Student: The target is a DUF4136 domain-containing protein from a Verrucomicrobiales bacterium, possibly just one domain: MKTLLCALLLTATLGCQSGSARVEQLFGGPQTMAALRAPDSTLAWRTSAKFAVKEGTETKGKLADYVILNGPVPVKESISTAIAGLLKKDIYEWNMAKGCEPIPGVAIEYTKGGDKLLIFFCFECDILLTYLNSKRVGGEDFDRIHRALAIEVKKIFTNDPAIQKL

The starting binder is a nanobody, numbered sequentially along its chain: QVQLVESGGGLVQPGGSLRLSCAASGILDNIDSMGWYRQAPGKQRELVARSRSYGGTMYADSVKGRFTISRDNDKSTVYLQMNSLKPEDTAVYYCNIRRSDEDTGEEEESWGQGTQVTVSS

This is the structural model for those sequences.
Amino acid sequence: MKTLLCALLLTATLGCQSGSARVEQLFGGPQTMAALRAPDSTLAWRTSAKFAVKEGTETKGKLADYVILNGPVPVKESISTAIAGLLKKDIYEWNMAKGCEPIPGVAIEYTKGGDKLLIFFCFECDILLTYLNSKRVGGEDFDRIHRALAIEVKKIFTNDPAIQKL
Amino acid sequence: QVQLVESGGGLVQPGGSLRLSCAASGILDNIDSMGWYRQAPGKQRELVARSRSYGGTMYADSVKGRFTISRDNDKSTVYLQMNSLKPEDTAVYYCNIRRSDEDTGEEEESWGQGTQVTVSS
């Protein structure tokens, strides 16, 4: 009785469980966390928003709600693991509002089995957007990992001047 | 070492306004953001507003539309304009700075000593 009441009160009042649960939910649940933790493969693209592409710019199709500028590029396991390590931590400032419309320049797709976790990154806004199997499942800030994430992304797109300026 | 000095706190009636200032000094390389947190007695410290070097600002839902964060980069100073103050805004307000190592991206935080804001009839 006393132990059950303490556990229920801790669950109802503790942010530590909700923090871990919130990260899991951001990425689409436990199924998606497996793809992030131990993917079969990882791909990356250069992307943009349709409204931000200058007239006459050739695009290479769409990736969820965004247009492809270049890619895919295979992501080395060491880089994939480093990025996933940053994303899995509770670094998010929940319940905050930004007045920025994301224009994601980078997309990274973690694949495991039949599941595809696609994450768009807008470094101008520090907003990421998450898609599981082409369906939007979340979005949050990545302010706390901006520079660490940029360091890893530069390793993917080594000959891209815009990425190298991050 | 970074030193942060807050000022501008005080006692104000509900509906009133205050402007907080935070002056940063010391080693200020690679500033990622400057922000304001608050802590009411018996509660956890919470983020109020943050101004980021990589664009934009962010606000807690409870203060959105009433508070405005701004920066003077020449003076390494961040401000919090607080309008339409309510009793629930009563707290110690802390200035925060985040910096990252250029090579590793490892984050460091620094905190001020705090300034009291009291909203009371």

What is the site like?

Tutor: It includes acidic target residues Glu93, Asp141 and Asp143, a loop carrying Met96, Ala97 and Lys98, and the basic Arg144 and Arg147. All structures and binding effects here are model predictions, and experiments might disagree. Each design makes substitutions in the template, the best binder so far.

Student: Binder Asn30 in CDR1 grazes target Arg147, Arg50 in CDR2 grazes target Glu93, and Ser100 in CDR3 packs against target Arg147. Is predicted binding better after N30S, R50Q and S100T?

Tutor: No, it's much worse, with no reliable pose. Losing a positive charge near Glu93 may hurt, but the three effects can't be separated.

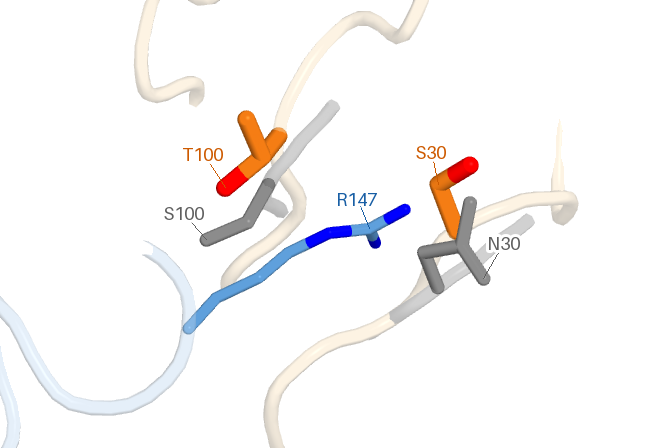
S100T and N30S beside Arg147, with old side chains gray, new ones orange and target residues blue. Here and below, any dashes link polar atoms that lie close in one sampled model; a bond that most other predictions lack is treated as absent in the text.

Student: Binder Met58 in CDR2 rests against target Met96, Lys98 and Asp141. Assume M58K is introduced. Is binding predicted to drop?

Tutor: No, it's predicted to rise, and this becomes the template. Lysine still packs against Met96 and Lys98, and adds salt bridges to target Glu93, Asp141 and Asp143. Its flexible chain probably stands in for methionine while its charged tip satisfies the acidic cluster.

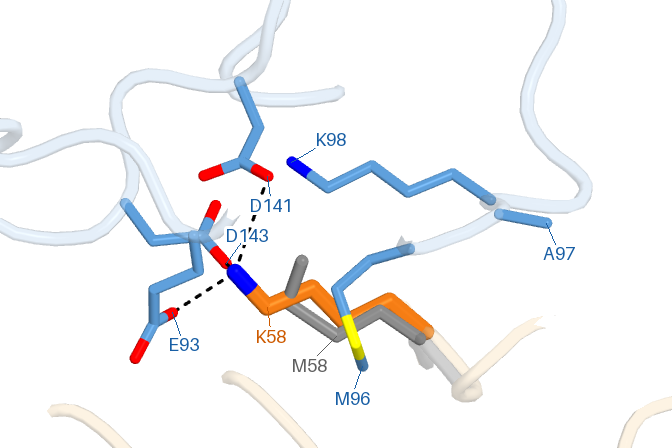
M58K among target Glu93, Met96, Lys98, Asp141 and Asp143.

Student: Binder Asp103 in CDR3 only brushes target Ile151. Is D103G likely to strengthen binding?

Tutor: No, it's probably neutral, so the template stays. Glycine brushes Ile151 too, and small packing gains elsewhere make no evident difference.

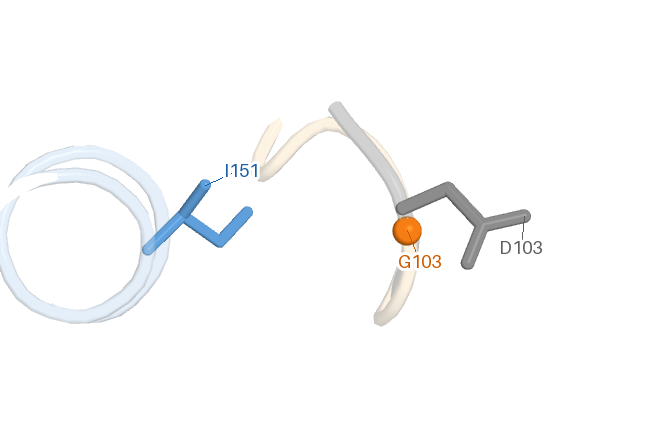
D103G near target Ile151.

Student: Binder Tyr59 in CDR2 shares a backbone hydrogen bond with target Ala97. In CDR3, Gly105 skims target Arg147, Ala148 and Ile151, and Glu107 pairs with target Arg144. With Y59F, G105Q and E107R, would the binder hold on more firmly?

Tutor: No, far less firmly in the prediction, which finds no dependable pose. Arg107 could repel Arg144, and glutamine could crowd the target's helix, though neither is tested alone.

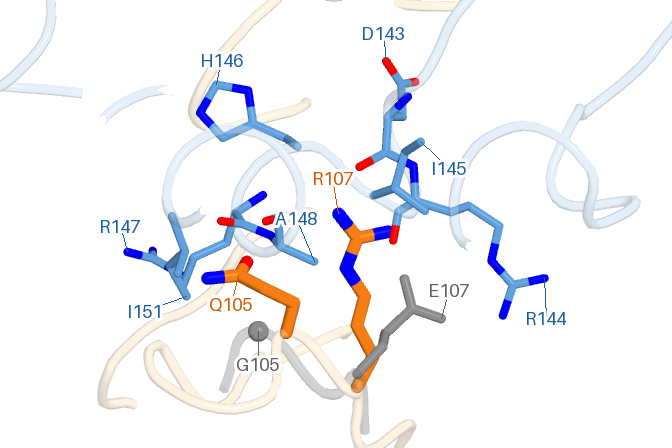
E107R and G105Q overlaid on the template's pose, near target Arg144, Arg147, Ala148 and Ile151.

Student: Binder Asp32 in CDR1 forms a salt bridge with target Arg147, as Glu107 does with target Arg144. Thr104 in CDR3 lightly touches target Ala148 and Ile151. Does the D32V, T104Y, E107Y variant show enhanced affinity?

Tutor: No, predicted affinity is greatly diminished, and its placement is uncertain. Removing both arginines' acidic partners is a plausible cause, as is the added aromatic bulk.

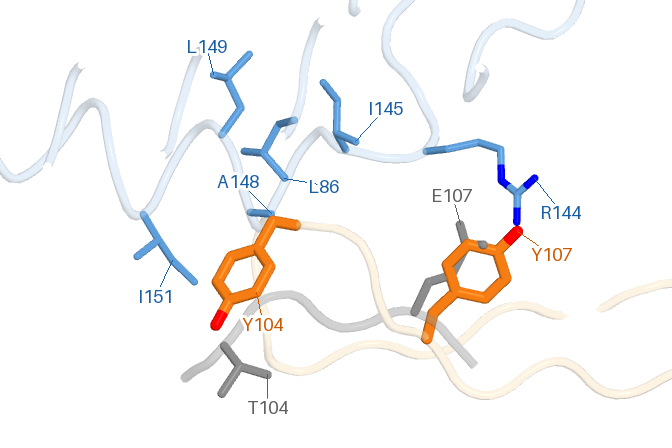
E107Y and T104Y overlaid on the template's pose, near target Arg144, Ala148 and Ile151.

Student: Binder Glu102 in CDR3 sits at the fringe of target Arg147 and Ile151. Is predicted binding better after E102I?

Tutor: Not better; essentially unchanged, so we keep the template. Isoleucine makes the same faint contacts, suggesting that this charge contributes little.

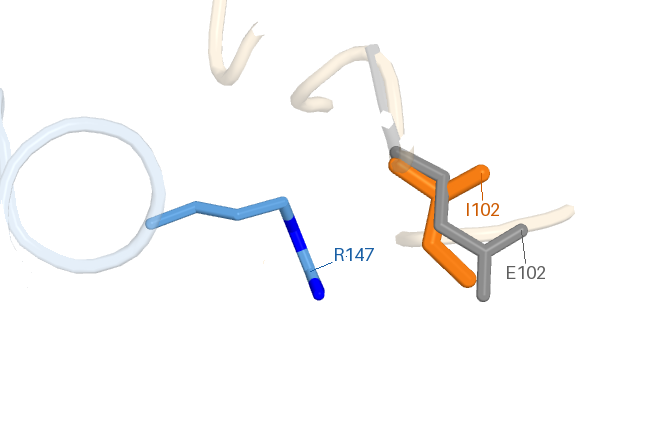
E102I near target Arg147.

Student: Binder Arg98 in CDR3 pairs with target Glu93 and packs against target Arg144 despite their like charges. Tyr59 bonds to target Ala97, and Ser100 leans on target Arg147. Assume Y59D, R98T and S100N are introduced. Is binding predicted to drop?

Tutor: Yes, steeply, and no convincing pose emerges. Threonine can't replace arginine's charge or reach, and aspartate adds negative charge to a loop facing target acids. Any of the three could contribute.

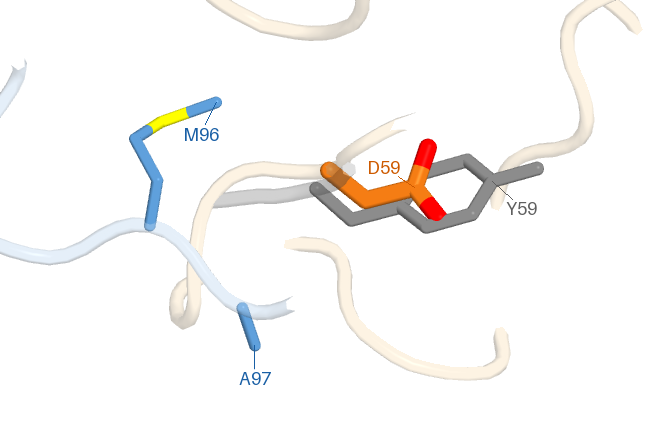
Y59D beside target Met96 and Ala97.

Student: Binder Arg52 in CDR2 lies near target Lys98, bridges to target Asp126 and Asp143, and hydrogen-bonds to the backbone of target Cys125. Tyr59 still meets target Ala97, and Arg98 target Glu93 and Arg144. Are R52F, Y59F and R98K likely to strengthen binding?

Tutor: No, they probably weaken it greatly, leaving no trustworthy pose. Phenylalanine can make none of Arg52's polar bonds, a reasonable but unproven explanation.

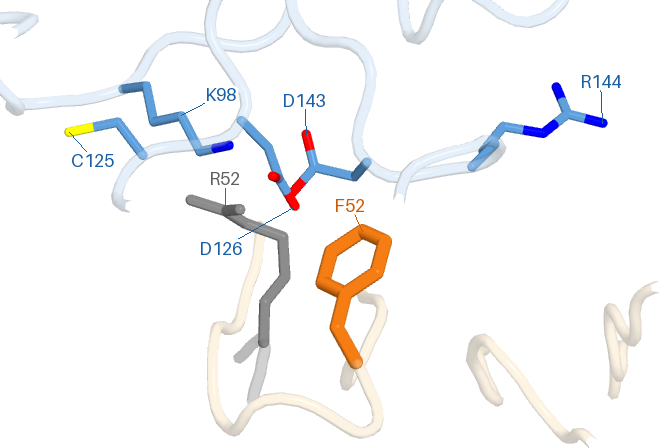
R52F among target Lys98, Cys125, Asp126 and Asp143.

Student: Binder Lys58 bridges target Glu93, Asp141 and Asp143 and packs against target Met96 and Lys98. With K58Y, would the binder hold on more firmly?

Tutor: No, far less firmly, according to a prediction that can't place it reliably. Lost charge is unlikely to be the whole story, because neutral methionine is tolerated here. The rigid ring may also fit poorly.

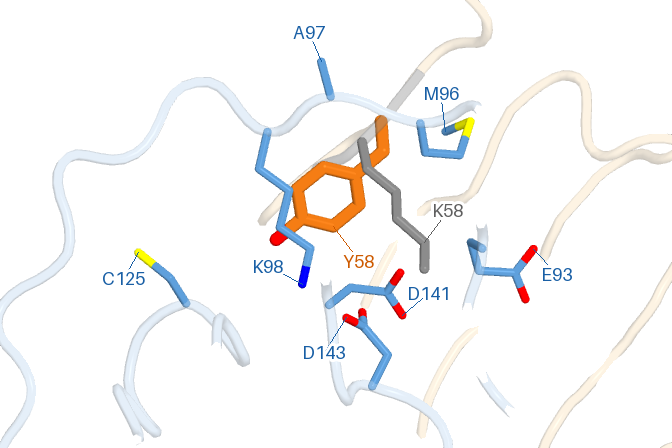
K58Y among target Glu93, Met96, Asp141 and Asp143.

Student: Binder Asp32 pairs with target Arg147. Does the D32L variant show enhanced affinity over the template?

Tutor: No, computed affinity is sharply diminished, without a credible pose. Leucine is roughly aspartate's shape but nonpolar, so the acid appears important. That may also help explain the design containing D32V.

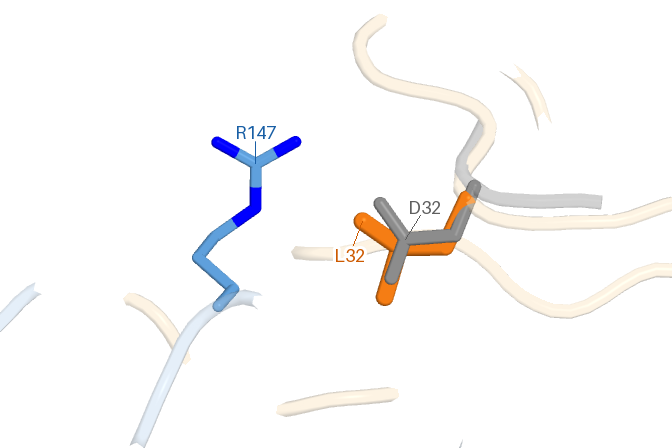
D32L overlaid on the template's pose beside target Arg147.

Student: In CDR2, binder Arg52 engages target Cys125, Asp126 and Asp143, Gly55 barely reaches target Glu124, and Tyr59 bonds to target Ala97. Is predicted binding better after R52K, G55R and Y59Q?

Tutor: Better, yes, and all three enter the template. Lys52 keeps the Cys125 bond, packs against Asp143 and bridges to target Asp141. Arg55 takes over the Asp126 salt bridge and packs against Glu124 and target His146. Gln59 preserves the backbone bond, although binder Lys58 loses touch with target Lys98. Wider coverage of the acidic surface probably helps, but the credit belongs to the set.

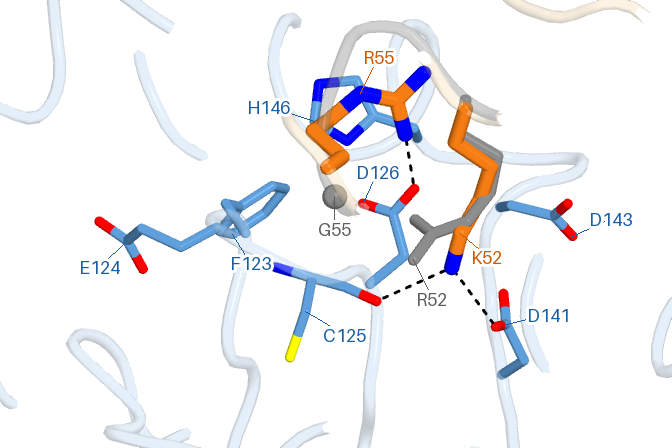
R52K and G55R among target Glu124, Cys125, Asp126, Asp141, Asp143 and His146.

Student: Binder Thr104 just touches target Ala148 and Ile151. Assume T104E is introduced. Is binding predicted to drop?

Tutor: Yes, by a lot. Glutamate finds no stable partner. Farther away, binder Tyr37 loses a hydrogen bond to target Glu93, and Lys52 loses its bonds to target Cys125 and Asp141. A charge may suit this nonpolar spot badly, but the local contacts don't explain so large an effect.

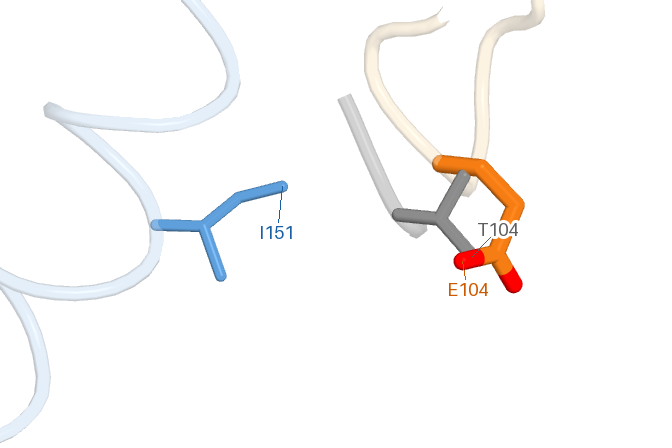
T104E near target Ile151.

Student: Binder Asp103 grazes target Ile151. Is D103E likely to strengthen binding?

Tutor: No, it's probably neutral and isn't kept. The longer acid still only grazes Ile151. Like the glycine result, this suggests a peripheral position.

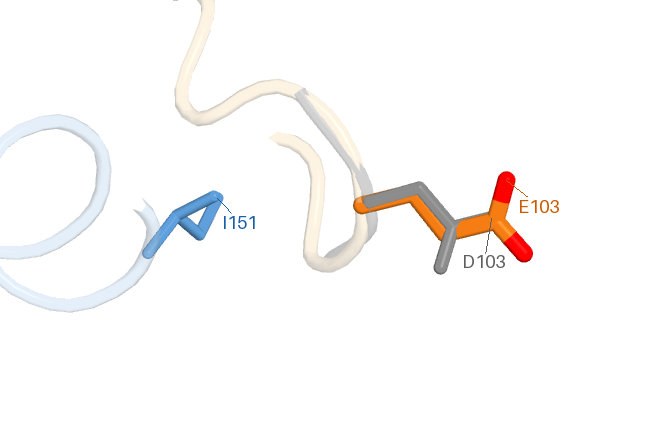
D103E near target Ile151.

Student: Binder Asp32 pairs with target Arg147, Glu102 skims target Arg147 and Ile151, and Glu107 pairs with target Arg144. With D32E, E102P and E107V, would the binder hold on more firmly?

Tutor: Yes, more firmly in the prediction, giving a new template. Glu32 retains the salt bridge, Pro102 brushes Ile151, and Val107 packs against Arg144, so an acid at 107 is dispensable here. Binder Arg50 and Arg98 gain salt bridges to target Glu93 and Asp143, respectively. The binder may seat better, though no single substitution can be credited.

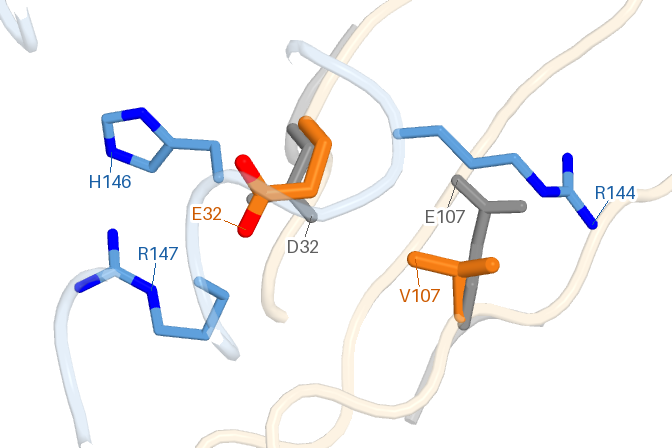
D32E and E107V beside target Arg144, His146 and Arg147.

Student: In CDR2, binder Ser53 has no lasting contact and Tyr54 now barely meets target Glu124. Asp103 brushes target Ile151. Does the S53N, Y54R, D103E variant show enhanced affinity?

Tutor: No, predicted affinity is comparable, and the template stands. The contacts stay as sparse as before. Arg54 forms no salt bridge with Glu124, so positive charge seems to need precise placement.

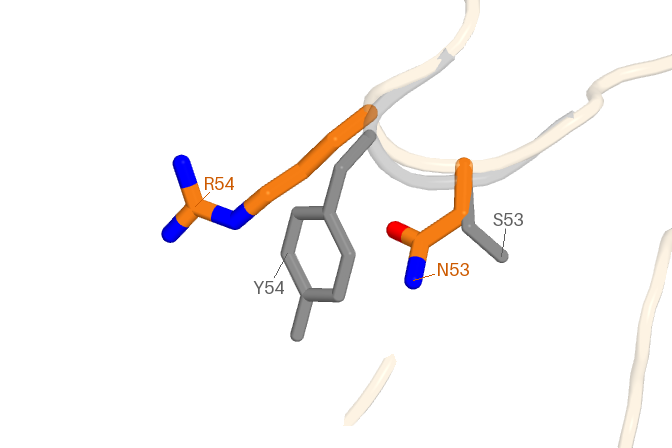
Y54R and S53N, with no target residue close enough to draw.

Student: Binder Tyr54 and Asp103 have those same light contacts, and Glu108 in CDR3 has no steady partner. Is predicted binding better after Y54R, D103E and E108T?

Tutor: Not better; about level, so none is kept. Arg54 and Glu103 remain marginal and Thr108 engages nothing, which probably explains it.

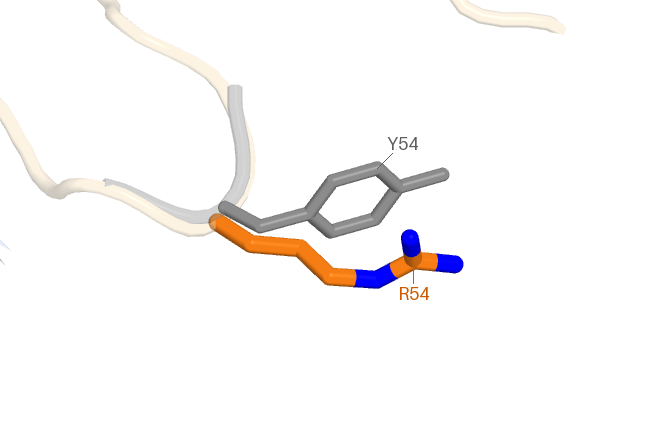
Y54R, with no target residue within drawing range.

Student: Binder Arg98 bridges target Glu93 and Asp143 and packs against target Arg144. Asp103 grazes target Ile151, and Glu109 in CDR3 pairs with target Arg144. Assume R98L, D103F and E109K are introduced. Is binding predicted to drop?

Tutor: Yes, markedly. Leu98 loses both bridges and hardly touches Arg144, while Lys109 sets a like charge beside it. Phe103 still only grazes Ile151. Binder Arg50 gains a bridge to Asp143, but Val107 loses its packing. The broken charge pairs are the likeliest cause.

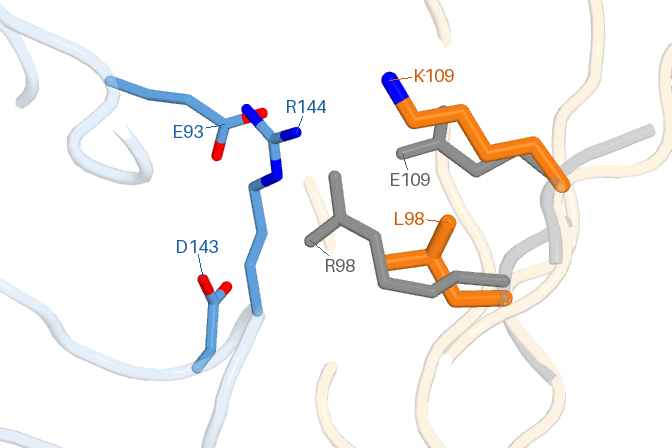
R98L and E109K near target Glu93, Asp143 and Arg144.

Student: Which design comes out best overall?

Tutor: The one carrying D32E, R52K, G55R, K58 from M58K, Y59Q, E102P and E107V. It has a confidently modelled interface and is predicted to bind far better than the start: QVQLVESGGGLVQPGGSLRLSCAASGILDNIESMGWYRQAPGKQRELVARSKSYRGTKQADSVKGRFTISRDNDKSTVYLQMNSLKPEDTAVYYCNIRRSDPDTGEVEESWGQGTQVTVSS

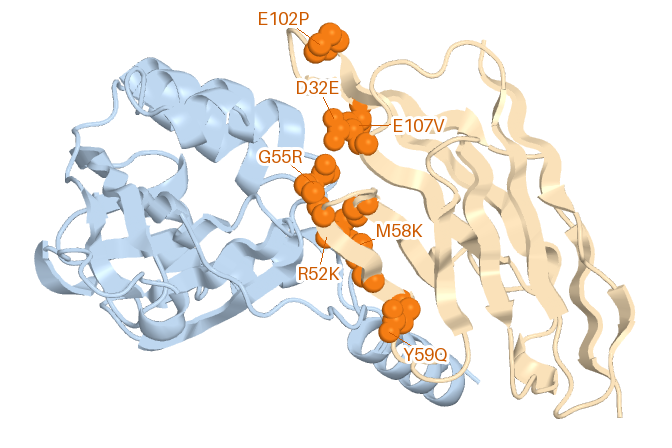
The final complex, with the target pale blue, the binder pale orange and side chains that differ from the start as orange spheres.

Student: So what does this target want from a binder?

Tutor: The predictions favor long, positive side chains at binder positions 50, 52, 55, 58 and 98, facing target Glu93, Asp126, Asp141 and Asp143. They also favor acids at 32 and 109, facing target Arg147 and Arg144. Single substitutions support Lys58 and the acid at 32; the rest is inferred from contacts and combined changes.

Around these, binder Leu47, Ser100 and Val107 supply packing, Tyr37 hydrogen-bonds to target Glu93, and the backbone at 59 holds target Ala97. Positions 53, 54, 102, 103 and 108 appear permissive. Avoid leucine at 32, tyrosine at 58 and glutamate at 104, and be wary of removing Arg98 or placing further positive charge beside target Arg144.